# Side-chain swaps in an antibody Fv against an Actinomycetes YdhG-like domain-containing protein

Target sequence: MGDVDKILEKGGALTRQVHELLLELFPDAVLTADDENIGYGTTTGYKGLKFTVAPFSGYVRLGIAGGAALDDPANLMQGTGKVHRHLKVRSAGQLADPALRDLLAAALE

Starting Fv: VH: QVQLQQWGAGLLKPSETLSLTCAVYGGSFEGYLWSWIRQPPGKGLEWIGEIDQSGSTNYNPSLKSRVTMSVDTSKNQFSLKVSSVTAADTAVYFCARFDLIEDRMDVWGKGTTVTVSS VL: QSVLTQPPSASGTPGQRVSISCSGSSSLGGLPGVWWYQQLPGTAPKLLIFSFEDRPSGVPDRFSGSKSGTSASLAISGLRSEDEADYYCAALDTSIGARVFGTGTKVTVL

A model of the two together, with the target as the first chain:
Amino acid sequence: MGDVDKILEKGGALTRQVHELLLELFPDAVLTADDENIGYGTTTGYKGLKFTVAPFSGYVRLGIAGGAALDDPANLMQGTGKVHRHLKVRSAGQLADPALRDLLAAALE
Amino acid sequence: QVQLQQWGAGLLKPSETLSLTCAVYGGSFEGYLWSWIRQPPGKGLEWIGEIDQSGSTNYNPSLKSRVTMSVDTSKNQFSLKVSSVTAADTAVYFCARFDLIEDRMDVWGKGTTVTVSS
Amino acid sequence: QSVLTQPPSASGTPGQRVSISCSGSSSLGGLPGVWWYQQLPGTAPKLLIFSFEDRPSGVPDRFSGSKSGTSASLAISGLRSEDEADYYCAALDTSIGARVFGTGTKVTVL
Repeated sequence: MGDVDKILEKGGALTRQVHELLLELFPDAVLTADDENIGYGTTTGYKGLKFTVAPFSGYVRLGIAGGAALDDPANLMQGTGKVHRHLKVRSAGQLADPALRDLLAAALE
Repeated sequence: QVQLQQWGAGLLKPSETLSLTCAVYGGSFEGYLWSWIRQPPGKGLEWIGEIDQSGSTNYNPSLKSRVTMSVDTSKNQFSLKVSSVTAADTAVYFCARFDLIEDRMDVWGKGTTVTVSS
Repeated sequence: QSVLTQPPSASGTPGQRVSISCSGSSSLGGLPGVWWYQQLPGTAPKLLIFSFEDRPSGVPDRFSGSKSGTSASLAISGLRSEDEADYYCAALDTSIGARVFGTGTKVTVL
């Protein structure tokens, strides 16, 4: 928990808003952290991981485990891998987009 | 805190098999691809291939016929073999970790110089 | 087969801005992501930029990346003597599943 708090402090308001949205959608998340990322999963390991959050200058990088297999009609996701995707949240207004919430909910199924 | 330590024979004769090992300290094996990259003297970087914890590989097509990678998850190690070496295989060989979640090669070994005598 | 072309050299004086281009052959199609690496003499490469513009923790913000059409660019603002190094872009060639490094750029600080 201390390492999660360090990332939230570093990332400021937008990072905290993304964090709070993910906990709203995934209230039973098991939280992990390294130097750069908060992980949200069913377990502490890679297999159970659902989301990651990392603050960057001007945006929050929101990782979506298994995102390559998800429908993305609003073209919200980026990424080069075969399995995972991410998106970049640049403003709080993006968090109100129902397409984003639908995508995050689909990732949890 | 994750560190890669690599070792192997540094001097080979033509036709021998290059064999290098990389050990992973301070981190898990799952969630990553484990890579080998080489750099001939004075030249650029060349990706050799990658392996995951299940042993699934993907190799540079130009080297594929001579390259074998393996993993030993009980020791947190992965290895490279290049058969039938020639002077063209003289290079510094790096191991590296590719993070599947963050989509980046974030940790590198310090390199092992391999010289194939002419 | 796939080639990532970079200028062989670039130079500037301390405080100036240096840009390095990275262009893929048309056989690469779109570039779904580009990585940039710095290699100081005698050392392993160090990641500077991933996913075109993402900067890992600990990389100074004077390093920036961008995408324009089918090419990518690394910019170094406020050039410093310690920036003298070789710089490589990299990408995934999705048609063959192989990672490709650029031809490399030597940056000289005058």

Numbering runs sequentially along each chain shown. The prefixes H: and L: mark the antibody's heavy and light chains, and unprefixed residues belong to the target. Nothing here has been tested experimentally: all structures and effects on binding are model predictions.

The site combines exposed nonpolar side chains with charges of both signs. In CDR-H3, H:Ile101 rests against helical Tyr46 and against Leu49, Thr52 and His84, while H:Glu102 lies near acidic Asp34 and Glu36. H:Asp103 hydrogen-bonds to Thr80 in a loop, and H:Arg104 pairs with Glu36. The light chain covers strand residues Phe56, Tyr59, Arg61 and Lys88.

## Step 1

H:p.Asp103Met/L:p.Arg55Lys gives a far poorer predicted binder than the starting design. H:Asp103 hydrogen-bonds to the side chain and backbone of Thr80, whereas L:Arg55 only grazes Phe56 and Ser57. Methionine is ill-suited to those bonds, a plausible cost, but the variant cannot be placed reliably on the target.

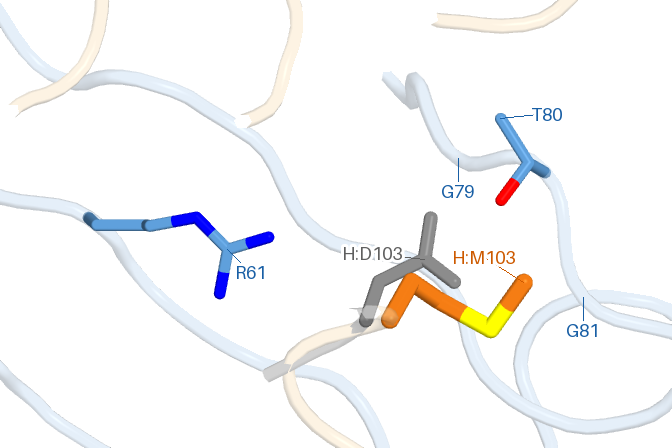
H:p.Asp103Met is overlaid on the earlier pose, with the old side chain gray, the new one orange, and target residues Arg61, Gly79, Thr80 and Gly81 blue. These views use one predicted model apiece and draw its polar contacts as dashes; the discussion ignores those that don't recur across predictions.

## Step 2

L:p.Thr94Pro/L:p.Gly97Asp gives a better predicted binder, and both swaps are carried forward. Neither CDR-L3 position starts with a steady target contact. L:Asp97 now forms a salt bridge with loop residue Lys82, and elsewhere L:Ser51 gains a hydrogen bond to Arg61. The charge pair may explain the gain, although L:Pro94, still without a steady contact, could help by stiffening its loop.

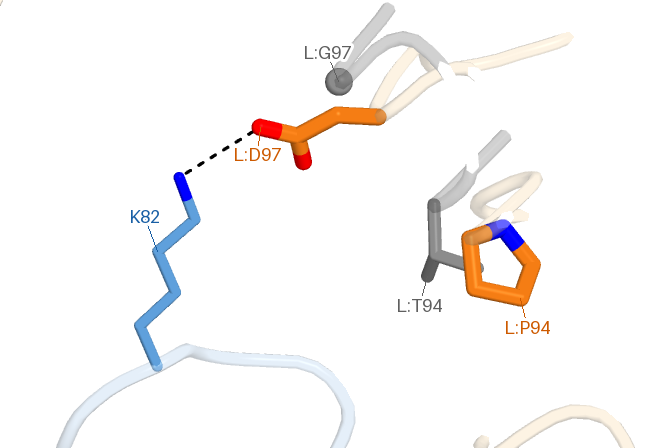
L:p.Thr94Pro/L:p.Gly97Asp is shown with Lys82.

## Step 3

With H:p.Ile101Val/H:p.Asp103His/L:p.Glu53Trp, the Fv is a far poorer predicted binder than the best design so far. The swaps shorten the nonpolar side chain at H:101, replace the aspartate bonded to Thr80, and remove the CDR-L2 charge that pairs with Lys88 and Arg90. Any of these could matter, and no dependable pose emerges to show the new contacts.

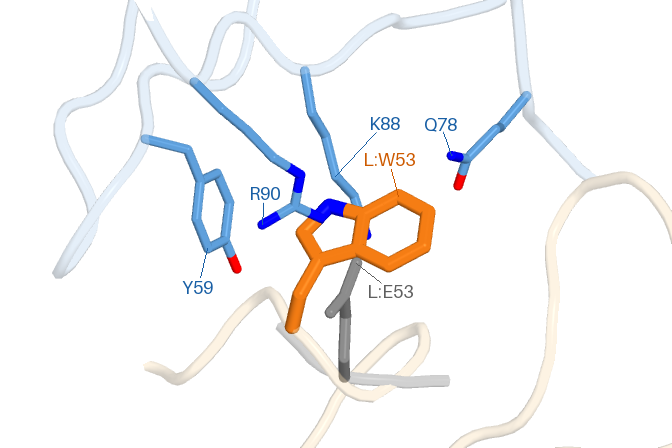
L:p.Glu53Trp is overlaid on the earlier pose with Tyr59, Gln78, Lys88 and Arg90.

## Step 4

H:p.Leu100Ile/L:p.Arg55Phe is a much poorer predicted binder. H:Leu100 only brushes Tyr46 and His84, as L:Arg55 does Phe56, and the variant's placement is uncertain. Such marginal contacts do not explain so large a loss.

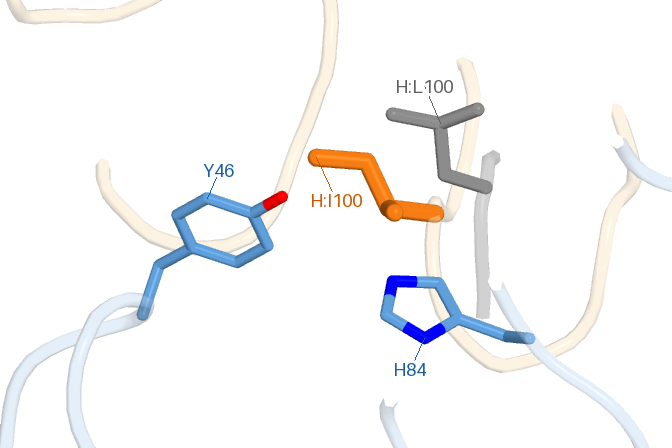
H:p.Leu100Ile is shown with Tyr46 and His84.

## Step 5

The pair H:p.Leu100His/L:p.Phe50Trp yields a far poorer predicted binder. Framework residue L:Phe50 lies against Phe56 and Arg61, where a larger ring may not fit, while histidine makes the lightly engaged H:100 more polar. Without a trustworthy pose, the cause remains open.

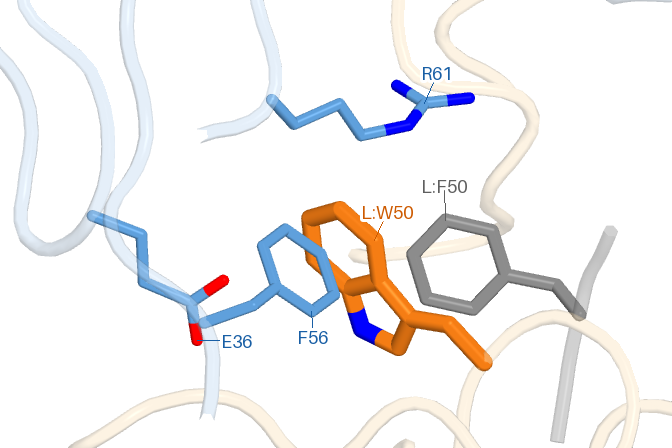
L:p.Phe50Trp is shown with Glu36, Phe56 and Arg61.

## Step 6

H:p.Glu102Met/L:p.Ser51Asp is a far better predicted binder and becomes the best design so far. H:Glu102 hydrogen-bonds to Asn37 but holds a negative charge near Asp34 and Glu36. Methionine gives up that bond, presumably relieves the repulsion, and settles against Phe56 and Arg61 while keeping the backbone hydrogen bond to Arg61.

In CDR-L2, L:Asp51 trades serine's hydrogen bonds with Arg61 and Lys88 for a hydrogen bond to His86 and a salt bridge with Lys88. H:Ile101 gains a backbone bond to Arg61, although some contact with Thr80 is lost and L:Phe50 leaves Arg61. Both swaps appear to improve charge matching, and their contributions cannot be separated.

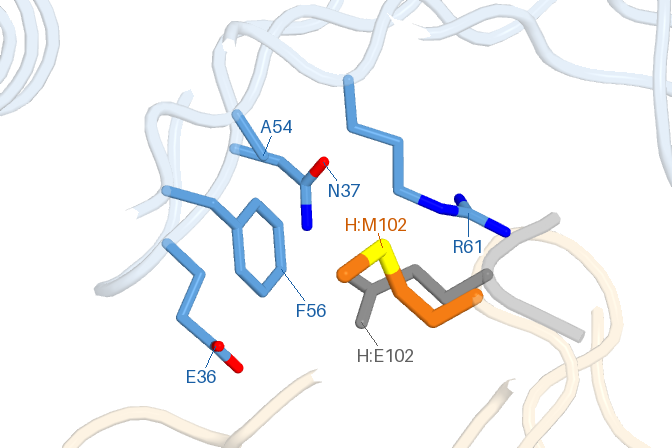
H:p.Glu102Met is shown with Glu36, Asn37, Phe56 and Arg61.

## Step 7

H:p.Gly31Ile/H:p.Ile101Val produces a poorer predicted binder. In CDR-H1, H:Ile31 leans on Tyr46, which glycine scarcely reaches. H:Val101 keeps the backbone bond to Arg61 but loses the packing against Tyr46, Leu49, Thr52 and His84, suggesting that valine, one carbon smaller, is too short for this patch.

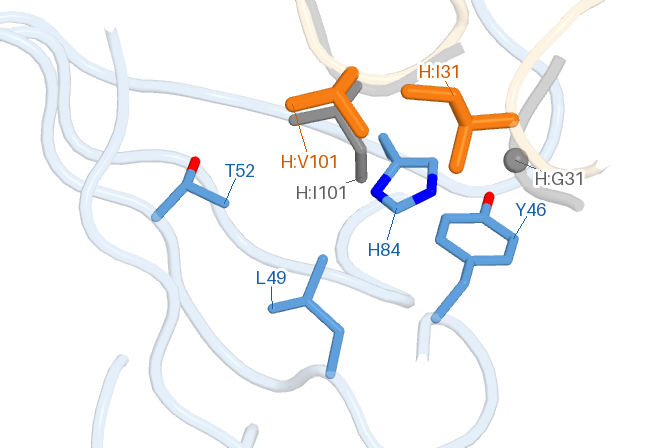
H:p.Gly31Ile/H:p.Ile101Val is shown with Tyr46, Leu49, Thr52 and His84.

## Step 8

After H:p.Glu30Arg/H:p.Leu100Val/L:p.Asp54Ser, the Fv is a comparable predicted binder, and the swaps are not kept. H:Arg30 loses glutamate's packing on Tyr46, while H:Val100 engages Tyr46 and His84 more closely. L:Ser54 retains the Phe56 contact and Tyr59 hydrogen bond but lacks the Lys88 salt bridge. L:Asp51 gains a bridge to Arg61, so gains and losses may cancel.

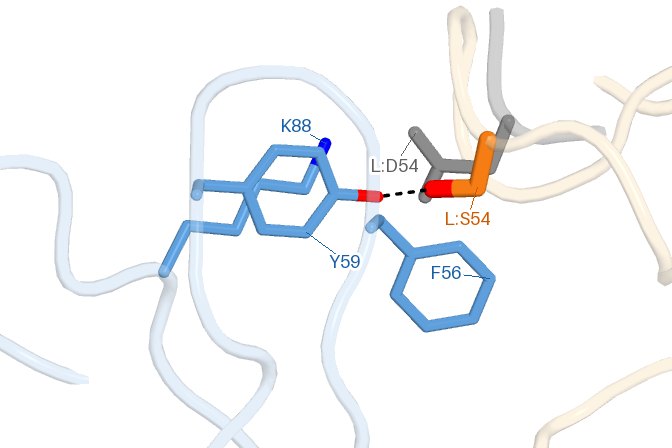
L:p.Asp54Ser is shown with Phe56, Tyr59 and Lys88.

## Step 9

H:p.Gly31Leu/H:p.Arg104Lys/L:p.Arg55Asn makes a far poorer predicted binder. H:Leu31 gains packing on Tyr46 as H:Glu30 loses it. H:Lys104 preserves the salt bridge with Glu36, and L:Asn55 remains peripheral. These modest differences leave the size of the drop unexplained.

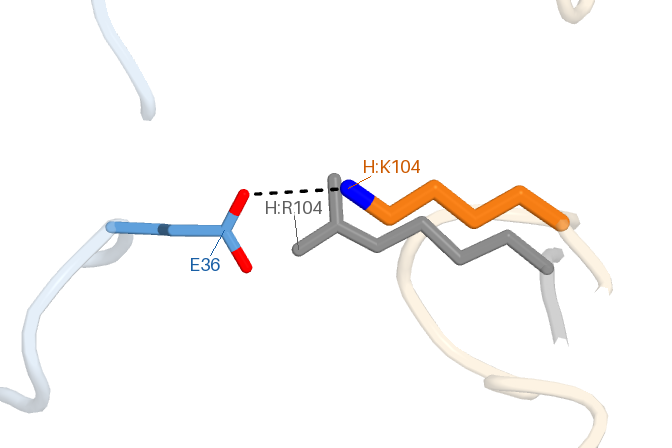
H:p.Arg104Lys is shown with Glu36.

## Step 10

The variant H:p.Gly31Asp/L:p.Asp54Tyr is a much poorer predicted binder. H:Asp31 contacts Tyr46 and hydrogen-bonds to its backbone, while H:Glu30 loses its packing there. L:Tyr54 spreads across Phe56, Tyr59, Arg61, His86 and Lys88, hydrogen-bonding to His86 instead of Tyr59. However, neither L:54 nor L:Asp51 now forms a salt bridge with Lys88, which may outweigh the broader packing.

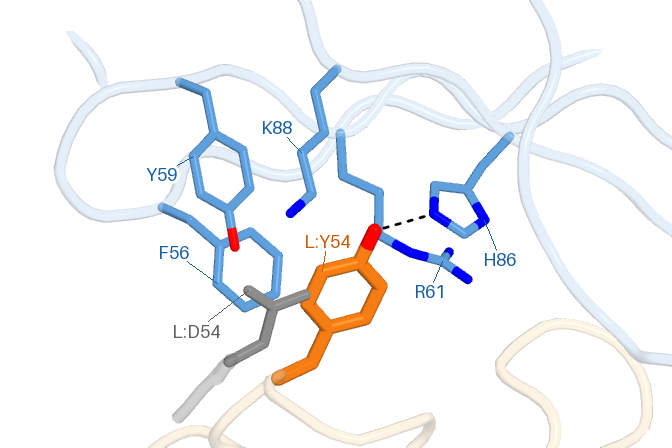
L:p.Asp54Tyr is shown with Phe56, Tyr59, Arg61, His86 and Lys88.

## Step 11

L:p.Pro32Ile/L:p.Asp97Ser is about as good a predicted binder as the best design so far, which stays unchanged. In CDR-L1, L:Ile32 turns a glancing contact with Thr80 into packing, while L:Ser97 loses the Lys82 salt bridge. Either these effects offset each other or neither matters much.

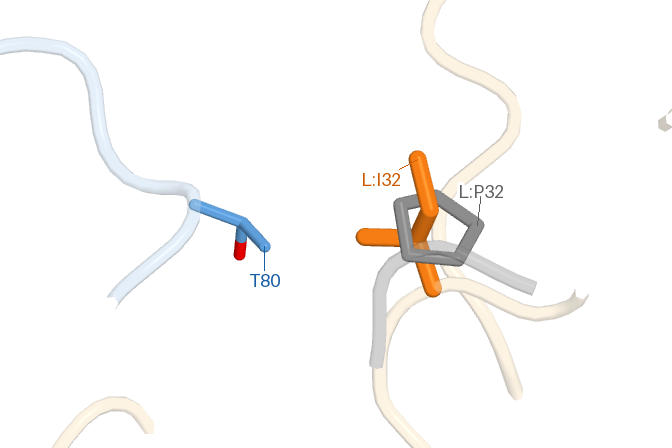
L:p.Pro32Ile is shown with Thr80.

## Step 12

With H:p.Gly31Leu/L:p.Asp97Ile, the design is a far poorer predicted binder. H:Leu31 adds packing on Tyr46, and L:Ile97 loses the Lys82 salt bridge without finding another partner. Because losing that bridge is tolerated in step 11, the cost may lie in the new hydrophobic side chains themselves, though the contacts do not show how.

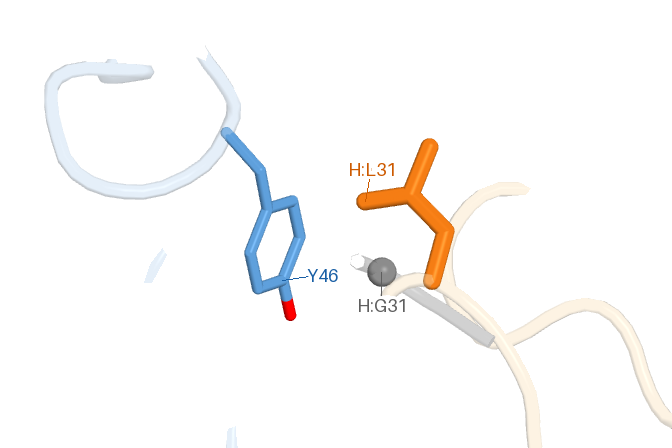
H:p.Gly31Leu is shown with Tyr46.

## Step 13

H:p.Glu30Leu/H:p.Ile101Trp/L:p.Pro32Lys results in a much poorer predicted binder. H:Trp101 keeps isoleucine's partners, extends to Gly63, Ile64 and Ala65, and hydrogen-bonds to His84. H:Leu30 reaches Lys47 as well as Tyr46, and L:Lys32, like proline, only skims Thr80. The added contacts do not account for the loss; strain from the bulky indole or the altered charge may contribute.

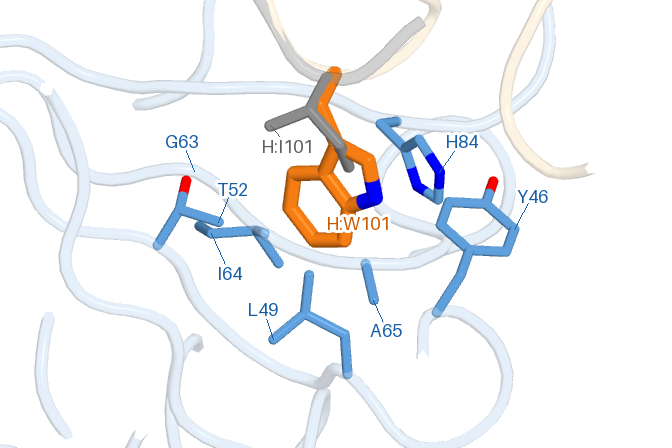
H:p.Ile101Trp is shown with Tyr46, Leu49, Thr52, Gly63, Ile64, Ala65 and His84.

## Step 14

H:p.Glu30Arg/H:p.Ile101Leu/L:p.Gly33Asn is a poorer predicted binder. H:Arg30 maintains packing on Tyr46, and L:Asn33 stays at the fringe of Thr80. H:Leu101 keeps most of isoleucine's contacts but misses Thr52, and H:Asp103 loses its hydrogen bond to Thr80. Leucine's different branching may suit this surface less well.

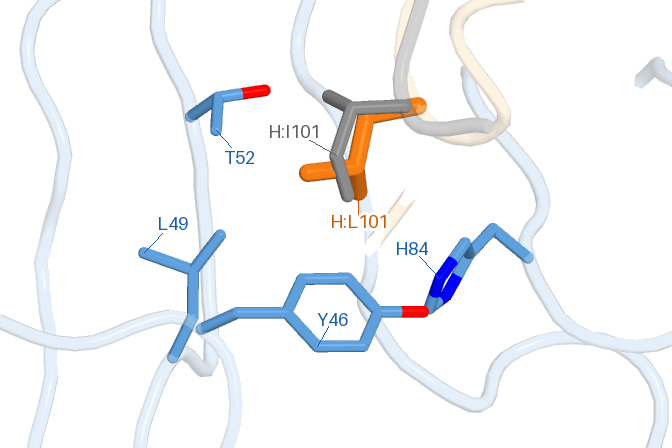
H:p.Ile101Leu is shown with Tyr46, Leu49, Thr52 and His84.

## Step 15

The CDR-H3 swaps H:p.Met102Tyr/H:p.Arg104Met give a far poorer predicted binder. H:Tyr102 hydrogen-bonds to Asn37 and lies against Ala54 and Arg61, but lacks methionine's Phe56 contact and backbone bond to Arg61. H:Met104 loses the Glu36 salt bridge, and H:Asp103 its bond to Thr80. Depriving Glu36 of its positive partner is one likely cost.

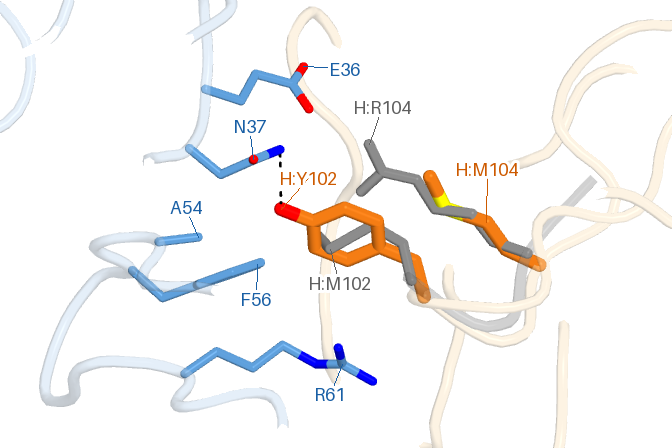
H:p.Met102Tyr/H:p.Arg104Met is shown with Glu36, Asn37, Ala54, Phe56 and Arg61.

## Step 16

H:p.Gly31Arg/H:p.Met102Arg/L:p.Asp54Gln yields a better predicted binder, and all three swaps are carried forward. H:Arg102 leaves Phe56 and Arg61 to lie along Glu36 and form salt bridges with Asp34 and Asp35, a charge match that plausibly helps. H:Arg31 rests on Tyr46. L:Gln54 gives up the Lys88 bridge and Tyr59 hydrogen bond, but packs against Phe56 and Tyr59 and bonds to the Ser57 backbone.

The Fv also shifts on the target. H:Asp103 exchanges its Thr80 bond for a salt bridge with Arg61, H:Asn58 hydrogen-bonds to Lys82 and L:Asp51 to Tyr59, and H:Ile101 withdraws from Thr52 and His84. No single swap can be credited.

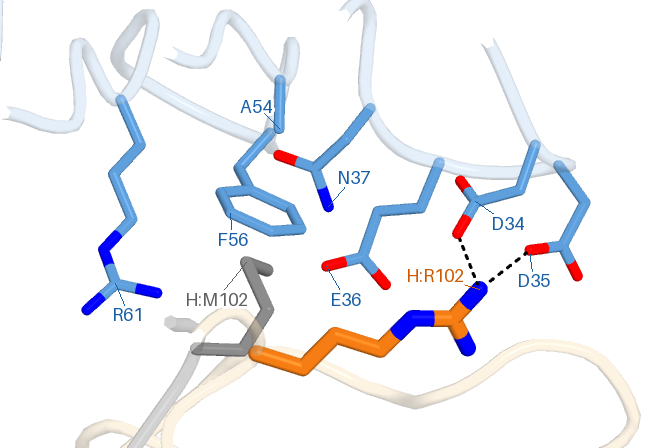
H:p.Met102Arg is shown with Asp34, Asp35, Glu36, Phe56 and Arg61.

## Step 17

H:p.Arg31Gly/H:p.Gln53Leu/H:p.Arg102Met is a poorer predicted binder than the best design so far. H:Met102 returns to Phe56 and Arg61, forfeiting the bridges to Asp34 and Asp35, and H:Gly31 hardly reaches Tyr46. H:53, in CDR-H2, has no stable contact before or after. The pose moves again, undoing the new bonds of H:Asn58, H:Asp103 and L:Asp51 while restoring bonds to Thr80. This suggests that one or both arginines help, though a cost from H:Leu53 is not excluded.

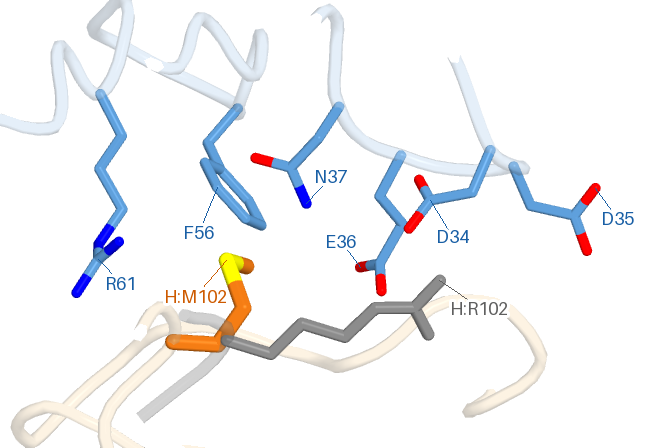
H:p.Arg102Met is shown with Asp34, Asp35, Glu36, Phe56 and Arg61.

## Step 18

H:p.Thr57Asp/H:p.Ile101Leu makes a poorer predicted binder. In CDR-H2, H:57 only grazes Lys82 with either side chain. H:Leu101 keeps Tyr46 and Leu49, adding contact with His84 and a backbone bond to Arg61. The contacts offer no clear reason for the decline.

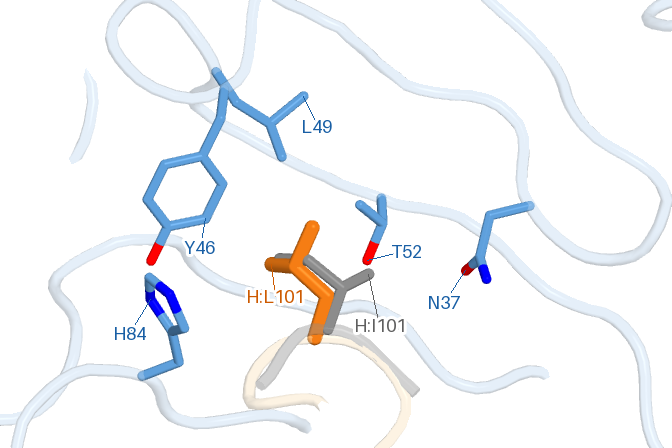
H:p.Ile101Leu is shown with Asn37, Tyr46, Leu49, Thr52 and His84.

## Final design and target preferences

The best design overall comes from step 16 and carries H:p.Gly31Arg/H:p.Glu102Arg/L:p.Ser51Asp/L:p.Asp54Gln/L:p.Thr94Pro/L:p.Gly97Asp. It is a far better predicted binder than the starting Fv, with a confidently modelled interface.

Final Fv: VH: QVQLQQWGAGLLKPSETLSLTCAVYGGSFERYLWSWIRQPPGKGLEWIGEIDQSGSTNYNPSLKSRVTMSVDTSKNQFSLKVSSVTAADTAVYFCARFDLIRDRMDVWGKGTTVTVSS VL: QSVLTQPPSASGTPGQRVSISCSGSSSLGGLPGVWWYQQLPGTAPKLLIFDFEQRPSGVPDRFSGSKSGTSASLAISGLRSEDEADYYCAALDPSIDARVFGTGTKVTVL

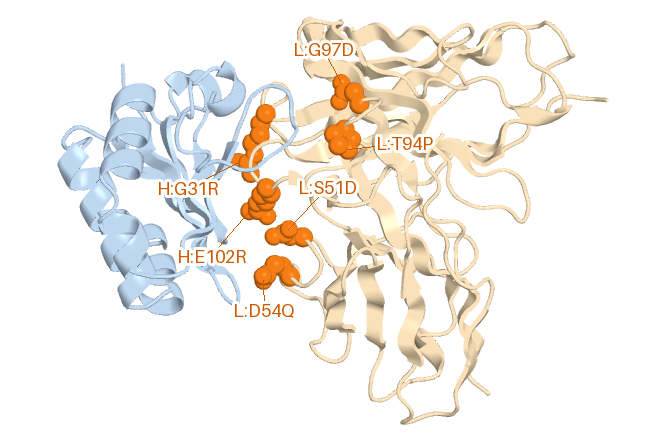
The whole final complex is shown with the target pale blue, the binder pale orange, and side chains that differ from the start as orange spheres.

The predictions favor matching the target's local charges, although every preference is inferred from combined swaps. Arginines at H:102 and H:104 suit the acidic stretch from Asp34 to Glu36, while aspartates at H:103 and L:51 pair with Arg61 and Lys88, respectively. A salt bridge from L:97 to Lys82 appears dispensable.

For packing, the predictions favor isoleucine at H:101 against Tyr46 and Leu49, with H:Glu30 and H:Arg31 also on Tyr46. They favor phenylalanine at L:50 against Phe56, and a small or medium polar side chain at L:54 beside Phe56 and Tyr59.

Choices to avoid, on this evidence, are a negative charge at H:102, replacement of H:Ile101, H:Asp103 or H:Arg104, larger rings at L:50 or L:54, and leucine, isoleucine or aspartate at H:31. L:Arg55 also merits caution, since every variant replacing it is a far poorer predicted binder despite its slight contact. Extra contact alone does not reliably improve predicted binding at this site.